# Antibody swaps against a VbhA domain

The target is an antitoxin VbhA domain-containing protein from Cyanobacteriota.

Target sequence: MSGKDVRESSQNANSQDAAELEKLKARVDRAIVDARLSREERDDIMRRIYADGRVSVEECEVLRLLQNKIWEGEIQID

Starting antibody Fv, numbered sequentially along each chain: VH: EVQLVESGGGLVQPGGSLRLSCAASGFTFSDYYMVWVRQAPGKGLEWVAFITPSGGRTYYADTMKGRFTISRDNSKNTLYLQMNSLRAEDTAVYYCTRSTSDTFTFDVWGQGTLVTVSS VL: DIQMTQSPSSLSASVGDRVTITCSASSSVFFVYWYQQKPGKSPKPWIYRTSNLESGVPSRFSGSGSGTDFTLTISSLQPEDFATYYCQHIFDFPFTFGQGTKVEIK

Computed backbone of the complex, before any changes:
């Protein structure tokens, strides 16, 4: 990963950041199970991830997984 | 050295057919997504078609659907584009390029092969 | 379909000038990718995932943006930088490129 789009957590990391990451993972997990992600859900994911102007290493990896599933045809954007 | 080399371009009449090939070397071809992108003379880049590493999924730009078929032979390290029912607006340089799930960048491009569709 | 619109379509600038190219997506994308193309040559990957320079790309180049609005900036234009620059999204099919921005030396 390039370091320019990564924010490292400090020791005793912000519990709100961890909660937002878990919400992102849950949305992606649901999309994988359903094999679908709506355009509205995509837009909401983007708003939440970029709300503070940065994408963490962990968020980037979740987005990479989602992107791979879309390219493999395992998730459809509708 | 990682290389992609397109071939099979040429002059063809409207309604005709051509098959383009892209020979890959210097990397494990079966690990990569493969893509055709074209560029009409003096114009921008236009995505044409996409195929997964296994060949199990293919996707096309709307204007090519039903006329073009992307395929690959992983045992020969070769990507193909079958172009049927060619039209004047299909005149372009056709590039093959590759991508992976690491960055999703189209990171290596061939030199392109020119297809001219003219009476 | 997501359309990518670049501005300007072309520009002329002097060596040493700061150059900014914009790319607007018709709906949100995760990332934008930039390619450089010189006349008679194939496109080269230039910037990946919005802001990451490809290997060998000079540090005078930078990329930024999010959502629908993205930029490529050259902090001090050099003679070897004249080329056409394309932005692209690859989030969903169809993949689309911007129409390109041709950068010329005065």

Every structure and outcome here is computed, and none is measured in an experiment.

## Heavy p.Tyr33Trp/p.Phe50Leu

Q: What happens with a larger ring in CDR-H1 and a leucine in CDR-H2?

A: Predicted affinity falls sharply, so the start remains the running best. Originally, heavy Tyr33 hydrogen-bonds to target Asn68 and Glu72, and both replaced rings rest against target Trp71. The variant cannot be placed reliably, leaving its contacts and each swap's share unknown.

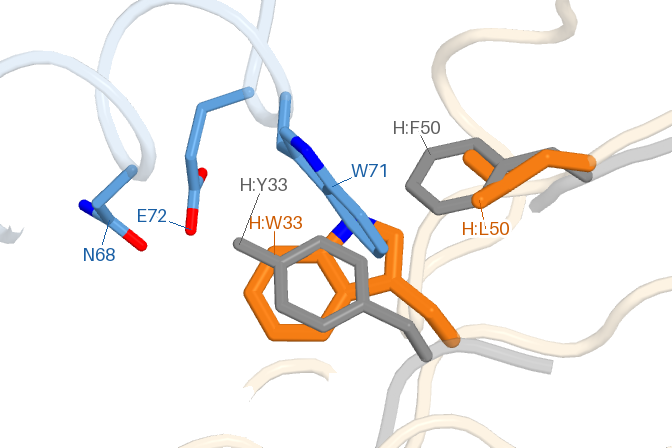
Heavy p.Tyr33Trp/p.Phe50Leu, with old side chains gray, new ones orange, and target Asn68, Trp71 and Glu72 blue. Only one of the repeated predictions is pictured each time, with dashes for its possible hydrogen bonds; a bond that most other predictions lack is treated as absent in the text.

## Heavy p.Phe50Leu / light p.Phe93Tyr

Q: How does that leucine fare alongside a tyrosine in CDR-L3?

A: The pair greatly underperforms in silico and is dropped. Both original phenylalanines touch target Trp71, and the variant's placement is uncertain. Suspicion falls on the recurring heavy Leu50, though neither variant isolates it.

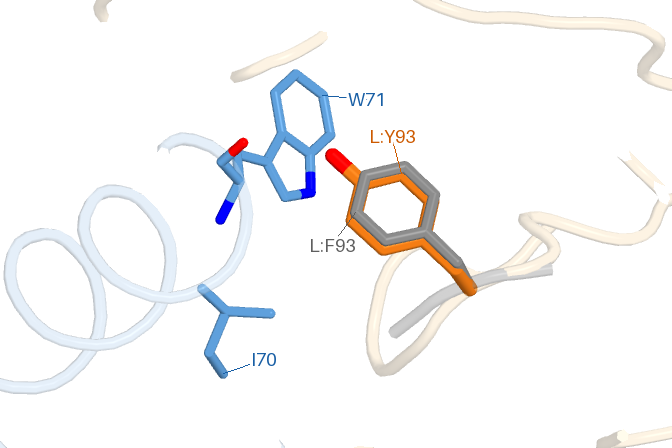
Light p.Phe93Tyr, overlaid on the earlier design's pose, with target Ile70 and Trp71.

## Heavy p.Asp102Asn / light p.Ile90Val

Q: What follows from removing a CDR-H3 charge and shortening a CDR-L3 side chain?

A: Predicted binding is improved, and both swaps enter the running best. Heavy Asp102 only grazes target Arg64, whereas Asn102 makes a backbone hydrogen bond with it. Light Val90 keeps the backbone bonds to target Gln67 and Trp71 but stops packing against Gln67. Either swap could be responsible.

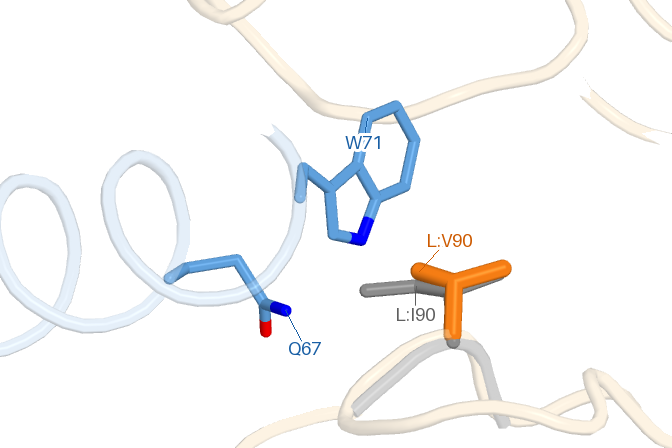
Light p.Ile90Val beside target Gln67 and Trp71.

## Heavy p.Phe104Leu

Q: What does leucine do in place of this CDR-H3 ring?

A: Predicted affinity is far lower, so phenylalanine stays. Heavy Phe104 lies across target Arg64, Gln67, Asn68 and Trp71, while the leucine variant has no dependable placement. A broad, flat side chain may be needed to cover this stretch of helix.

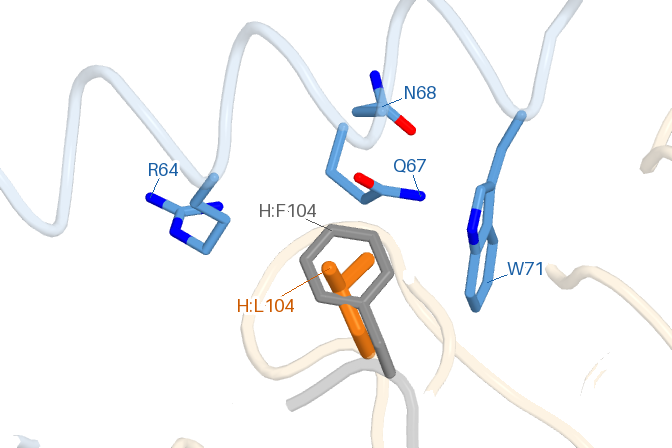
Heavy p.Phe104Leu with target Arg64, Gln67, Asn68 and Trp71.

## Light p.Val90Asn

Q: What if this CDR-L3 position turns polar?

A: Predicted affinity rises greatly, giving a new running best. Light Asn90 keeps valine's backbone bonds and its contact with target Trp71, and adds a hydrogen bond to target Gln67. Pairing two amides, which valine cannot do, plausibly explains the gain, although neighbouring contacts also shift.

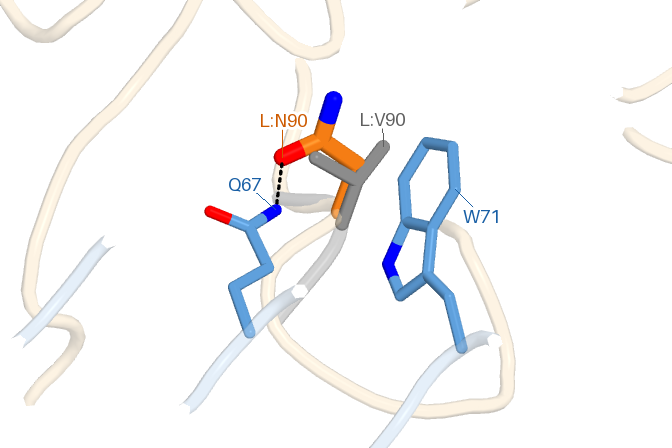
Light p.Val90Asn with target Gln67 and Trp71.

## Light p.Phe30Met/p.Phe93Leu

Q: How do methionine in CDR-L1 and leucine in CDR-L3 compare with the rings?

A: Predicted binding is much reduced, and neither is kept. Light Met30 still reaches target Tyr50 and Leu63 but gives up Arg42, Ile45 and Met46. Light Leu93 loses target Trp71 and finds no stable partner. The two effects cannot be separated here.

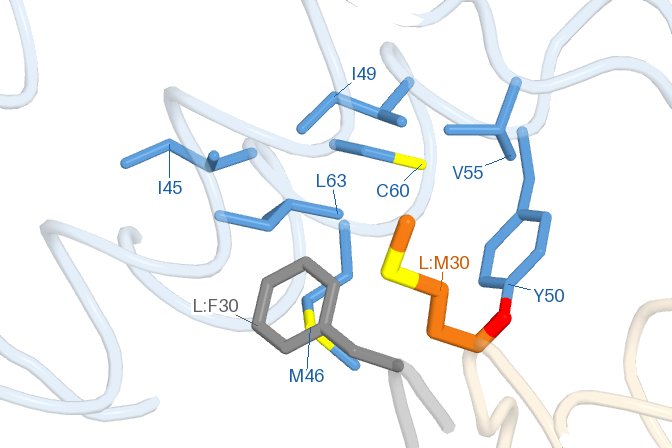
Light p.Phe30Met among target Ile45, Met46, Tyr50 and Leu63.

## Light p.Phe91Leu

Q: What comes of a smaller hydrophobic residue here in CDR-L3?

A: Predicted affinity decreases, and the running best stands. Light Phe91 nestles against target Leu63, Leu66, Gln67 and Ile70, whereas leucine meets target Arg42 and Ile77 instead. The ring probably fills the largely nonpolar helical patch better.

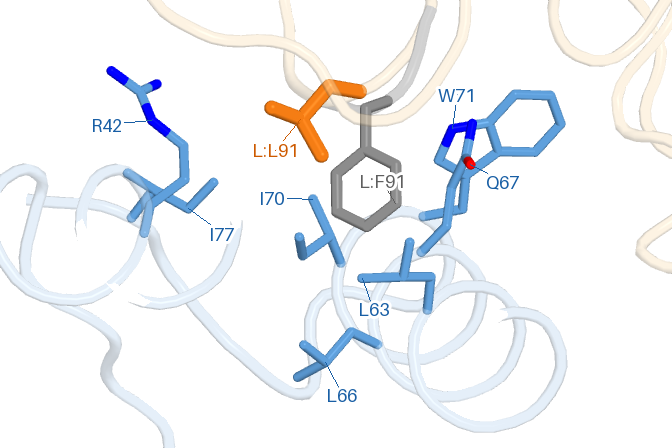
Light p.Phe91Leu with target Arg42, Leu63, Leu66, Gln67, Ile70 and Ile77.

## Heavy p.Thr52Val

Q: Does trading a hydroxyl for a methyl in CDR-H2 matter?

A: Predicted binding is essentially unchanged, and threonine stays. These similarly sized residues both merely brush target Trp71 and Glu72, so little seems to depend on the hydroxyl.

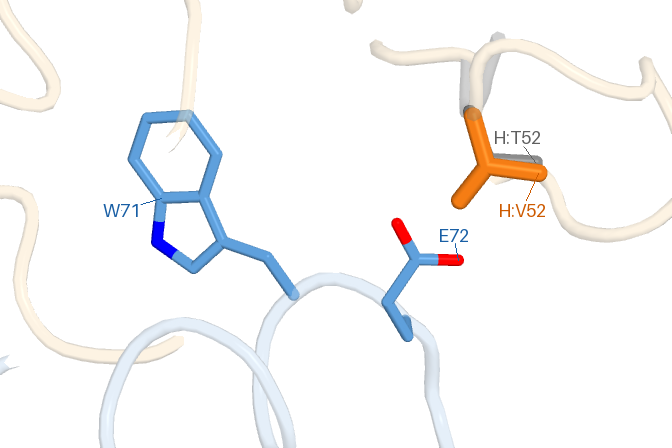
Heavy p.Thr52Val near target Trp71 and Glu72.

## Light p.Phe30Leu

Q: How does leucine fare at this CDR-L1 position?

A: Predicted affinity holds about level, and the swap is not adopted. Light Leu30 retains target Leu63 and the backbone bond to target Tyr50, while losing Arg42, Ile45 and Met46. New backbone bonds from light Ser28 and Val29 may compensate.

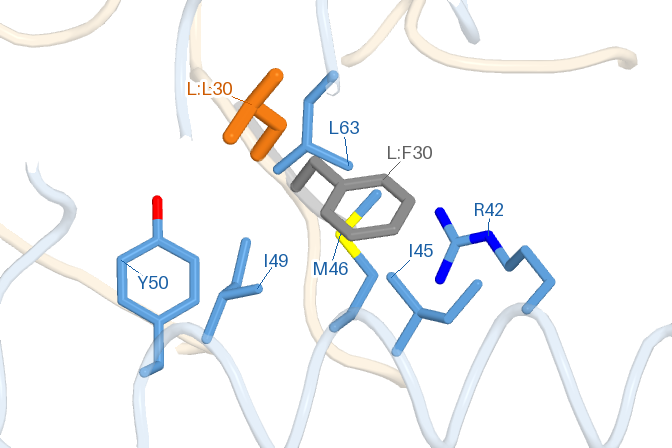
Light p.Phe30Leu with target Arg42, Ile45, Met46, Tyr50 and Leu63.

## Heavy p.Asn102Gly / light p.Phe95Leu

Q: What do glycine in CDR-H3 and leucine in CDR-L3 do together?

A: The variant underperforms in silico and is set aside. Heavy position 102 hardly reaches target Arg64 either way, while light Leu95 loses most of the ring's contact with target Trp71. Lost packing or a floppier glycine loop could each contribute.

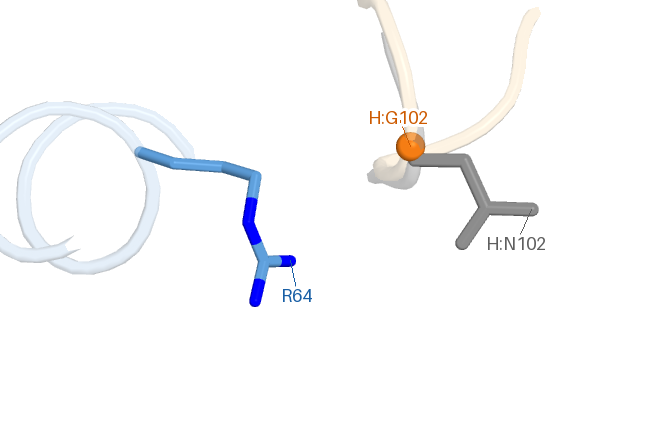
Heavy p.Asn102Gly near target Arg64.

## Heavy p.Phe106Tyr

Q: What is the effect of adding a hydroxyl to this CDR-H3 ring?

A: Predicted affinity falls steeply, so phenylalanine remains. Both rings only skim target Trp71, so direct contacts do not explain the result. Heavy Tyr33 loses its bond to target Asn68, and heavy Ser101 loses target Arg64 and Asn68, suggesting that the hydroxyl disturbs nearby loops.

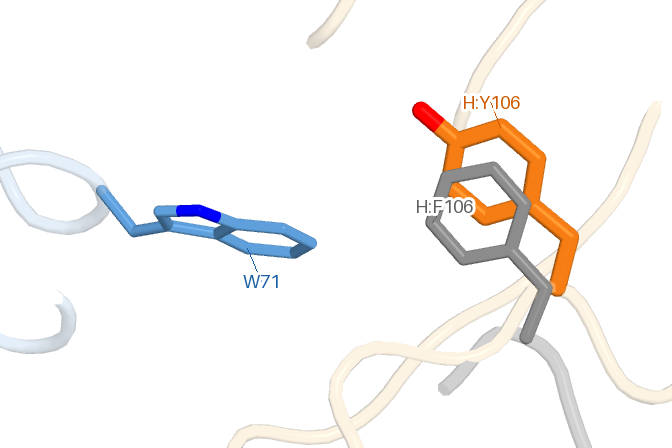
Heavy p.Phe106Tyr near target Trp71.

## Light p.Phe31Glu

Q: What happens when an acid replaces this CDR-L1 ring?

A: Predicted affinity increases, and the variant becomes the running best. Light Phe31 touches target Met1 and Leu63, whereas glutamate forms a salt bridge with target Arg64. Pairing opposite charges appears to outweigh the losses, which include hydrogen bonds from heavy Tyr33 and Ser101.

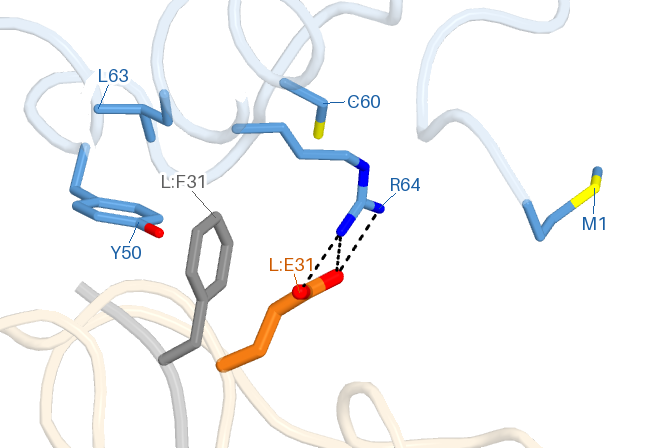
Light p.Phe31Glu with target Met1, Leu63 and Arg64.

## Heavy p.Tyr33Gly

Q: What if this CDR-H1 side chain is removed?

A: Predicted binding is greatly reduced, and tyrosine is retained. Heavy Tyr33 leans on target Trp71 and Glu72 and hydrogen-bonds to the latter. Glycine makes no lasting contact, which likely accounts for the drop.

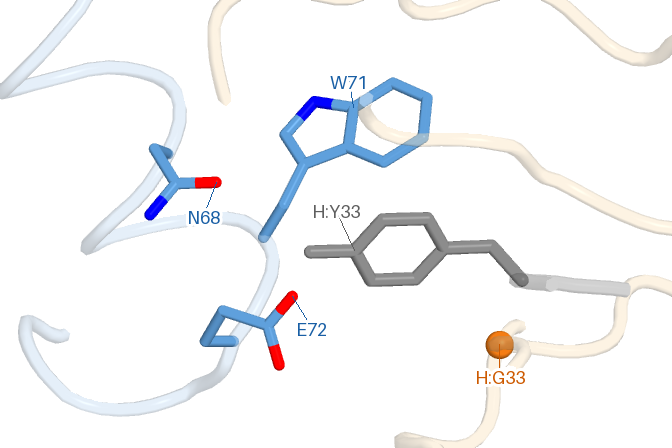
Heavy p.Tyr33Gly with target Asn68, Trp71 and Glu72.

## Light p.Phe93Trp

Q: How does a larger aromatic fare here in CDR-L3?

A: Predicted affinity is lower, so the swap is discarded. Light Trp93 keeps target Ile70 and gains a backbone bond with target Arg39, but loses phenylalanine's contact with target Trp71. The bulkier ring may fit that spot less well.

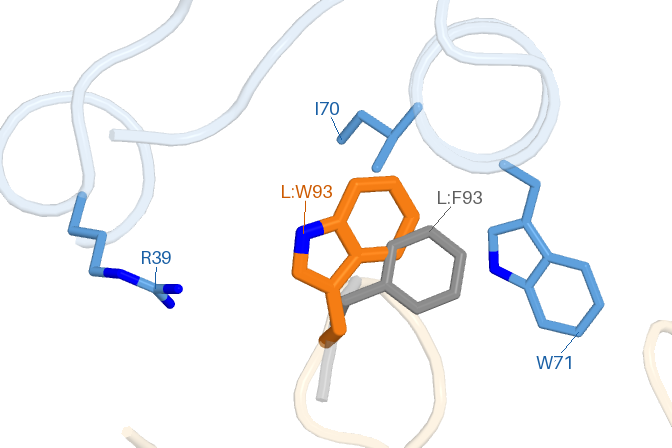
Light p.Phe93Trp with target Arg39, Ile70 and Trp71.

## Heavy p.Phe104Trp

Q: And what does the same enlargement do in CDR-H3?

A: Predicted binding is about the same, leaving the running best in place. Heavy Trp104 covers target Gln67, Asn68 and Trp71 as phenylalanine does, and picks up target Arg64 as light Arg49 lets it go. This fits a preference for an aromatic face.

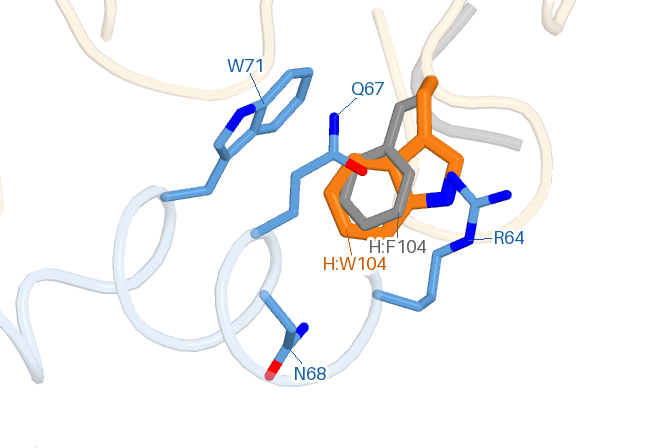
Heavy p.Phe104Trp with target Arg64, Gln67, Asn68 and Trp71.

## Heavy p.Tyr59Ser

Q: What results from shrinking this CDR-H2 tyrosine to serine?

A: Predicted affinity barely moves, and tyrosine stays. Serine loses the hydrogen bond to target Gln76, while heavy Arg57 gains contact with target Glu72. That bond seems dispensable or easily offset.

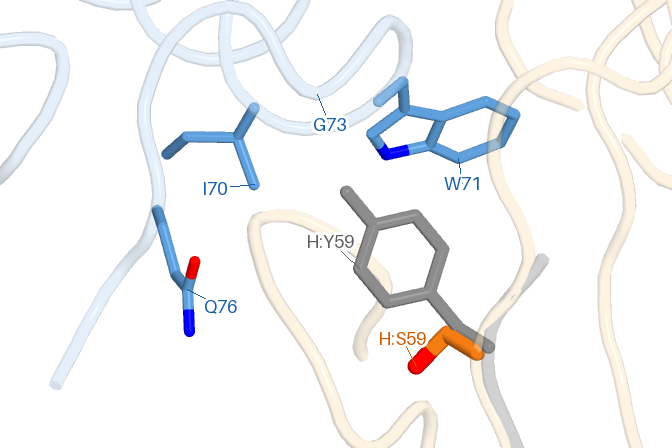
Heavy p.Tyr59Ser with target Ile70, Trp71, Gly73 and Gln76.

## Heavy p.Asp102Asn / light p.Phe31Glu/p.Ile90Asn

The overall best carries these three swaps. It far outperforms the start in silico, with a confidently modelled interface.

Final sequence: VH: EVQLVESGGGLVQPGGSLRLSCAASGFTFSDYYMVWVRQAPGKGLEWVAFITPSGGRTYYADTMKGRFTISRDNSKNTLYLQMNSLRAEDTAVYYCTRSTSNTFTFDVWGQGTLVTVSS VL: DIQMTQSPSSLSASVGDRVTITCSASSSVFEVYWYQQKPGKSPKPWIYRTSNLESGVPSRFSGSGSGTDFTLTISSLQPEDFATYYCQHNFDFPFTFGQGTKVEIK

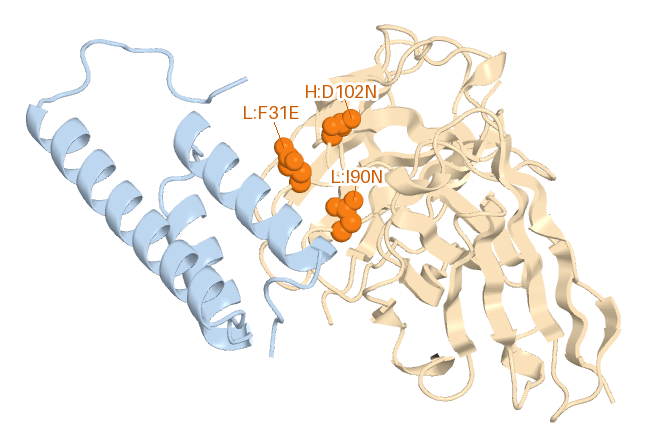
The final complex, with the target pale blue, the binder pale orange and side chains that differ from the start as orange spheres.

## What this target wants

The predictions favor aromatics around target Trp71: heavy Tyr33, phenylalanine or tryptophan at heavy 104, and light Phe93. Heavy Phe50 and light Phe95 also touch it, though their evidence comes only from paired swaps. Nearby, light Phe91 suits the patch around target Leu66 and Ile70, while light 30 accepts phenylalanine or leucine.

They also favor polar residues with matching partners: light Asn90 for target Gln67, and light Glu31 for target Arg64. Heavy 52 and 59 tolerate the swaps tried.

To preserve predicted affinity, avoid glycine at heavy 33, leucine at heavy 104 or light 91, tryptophan at light 93, and tyrosine at heavy 106, even though that last position scarcely meets the target.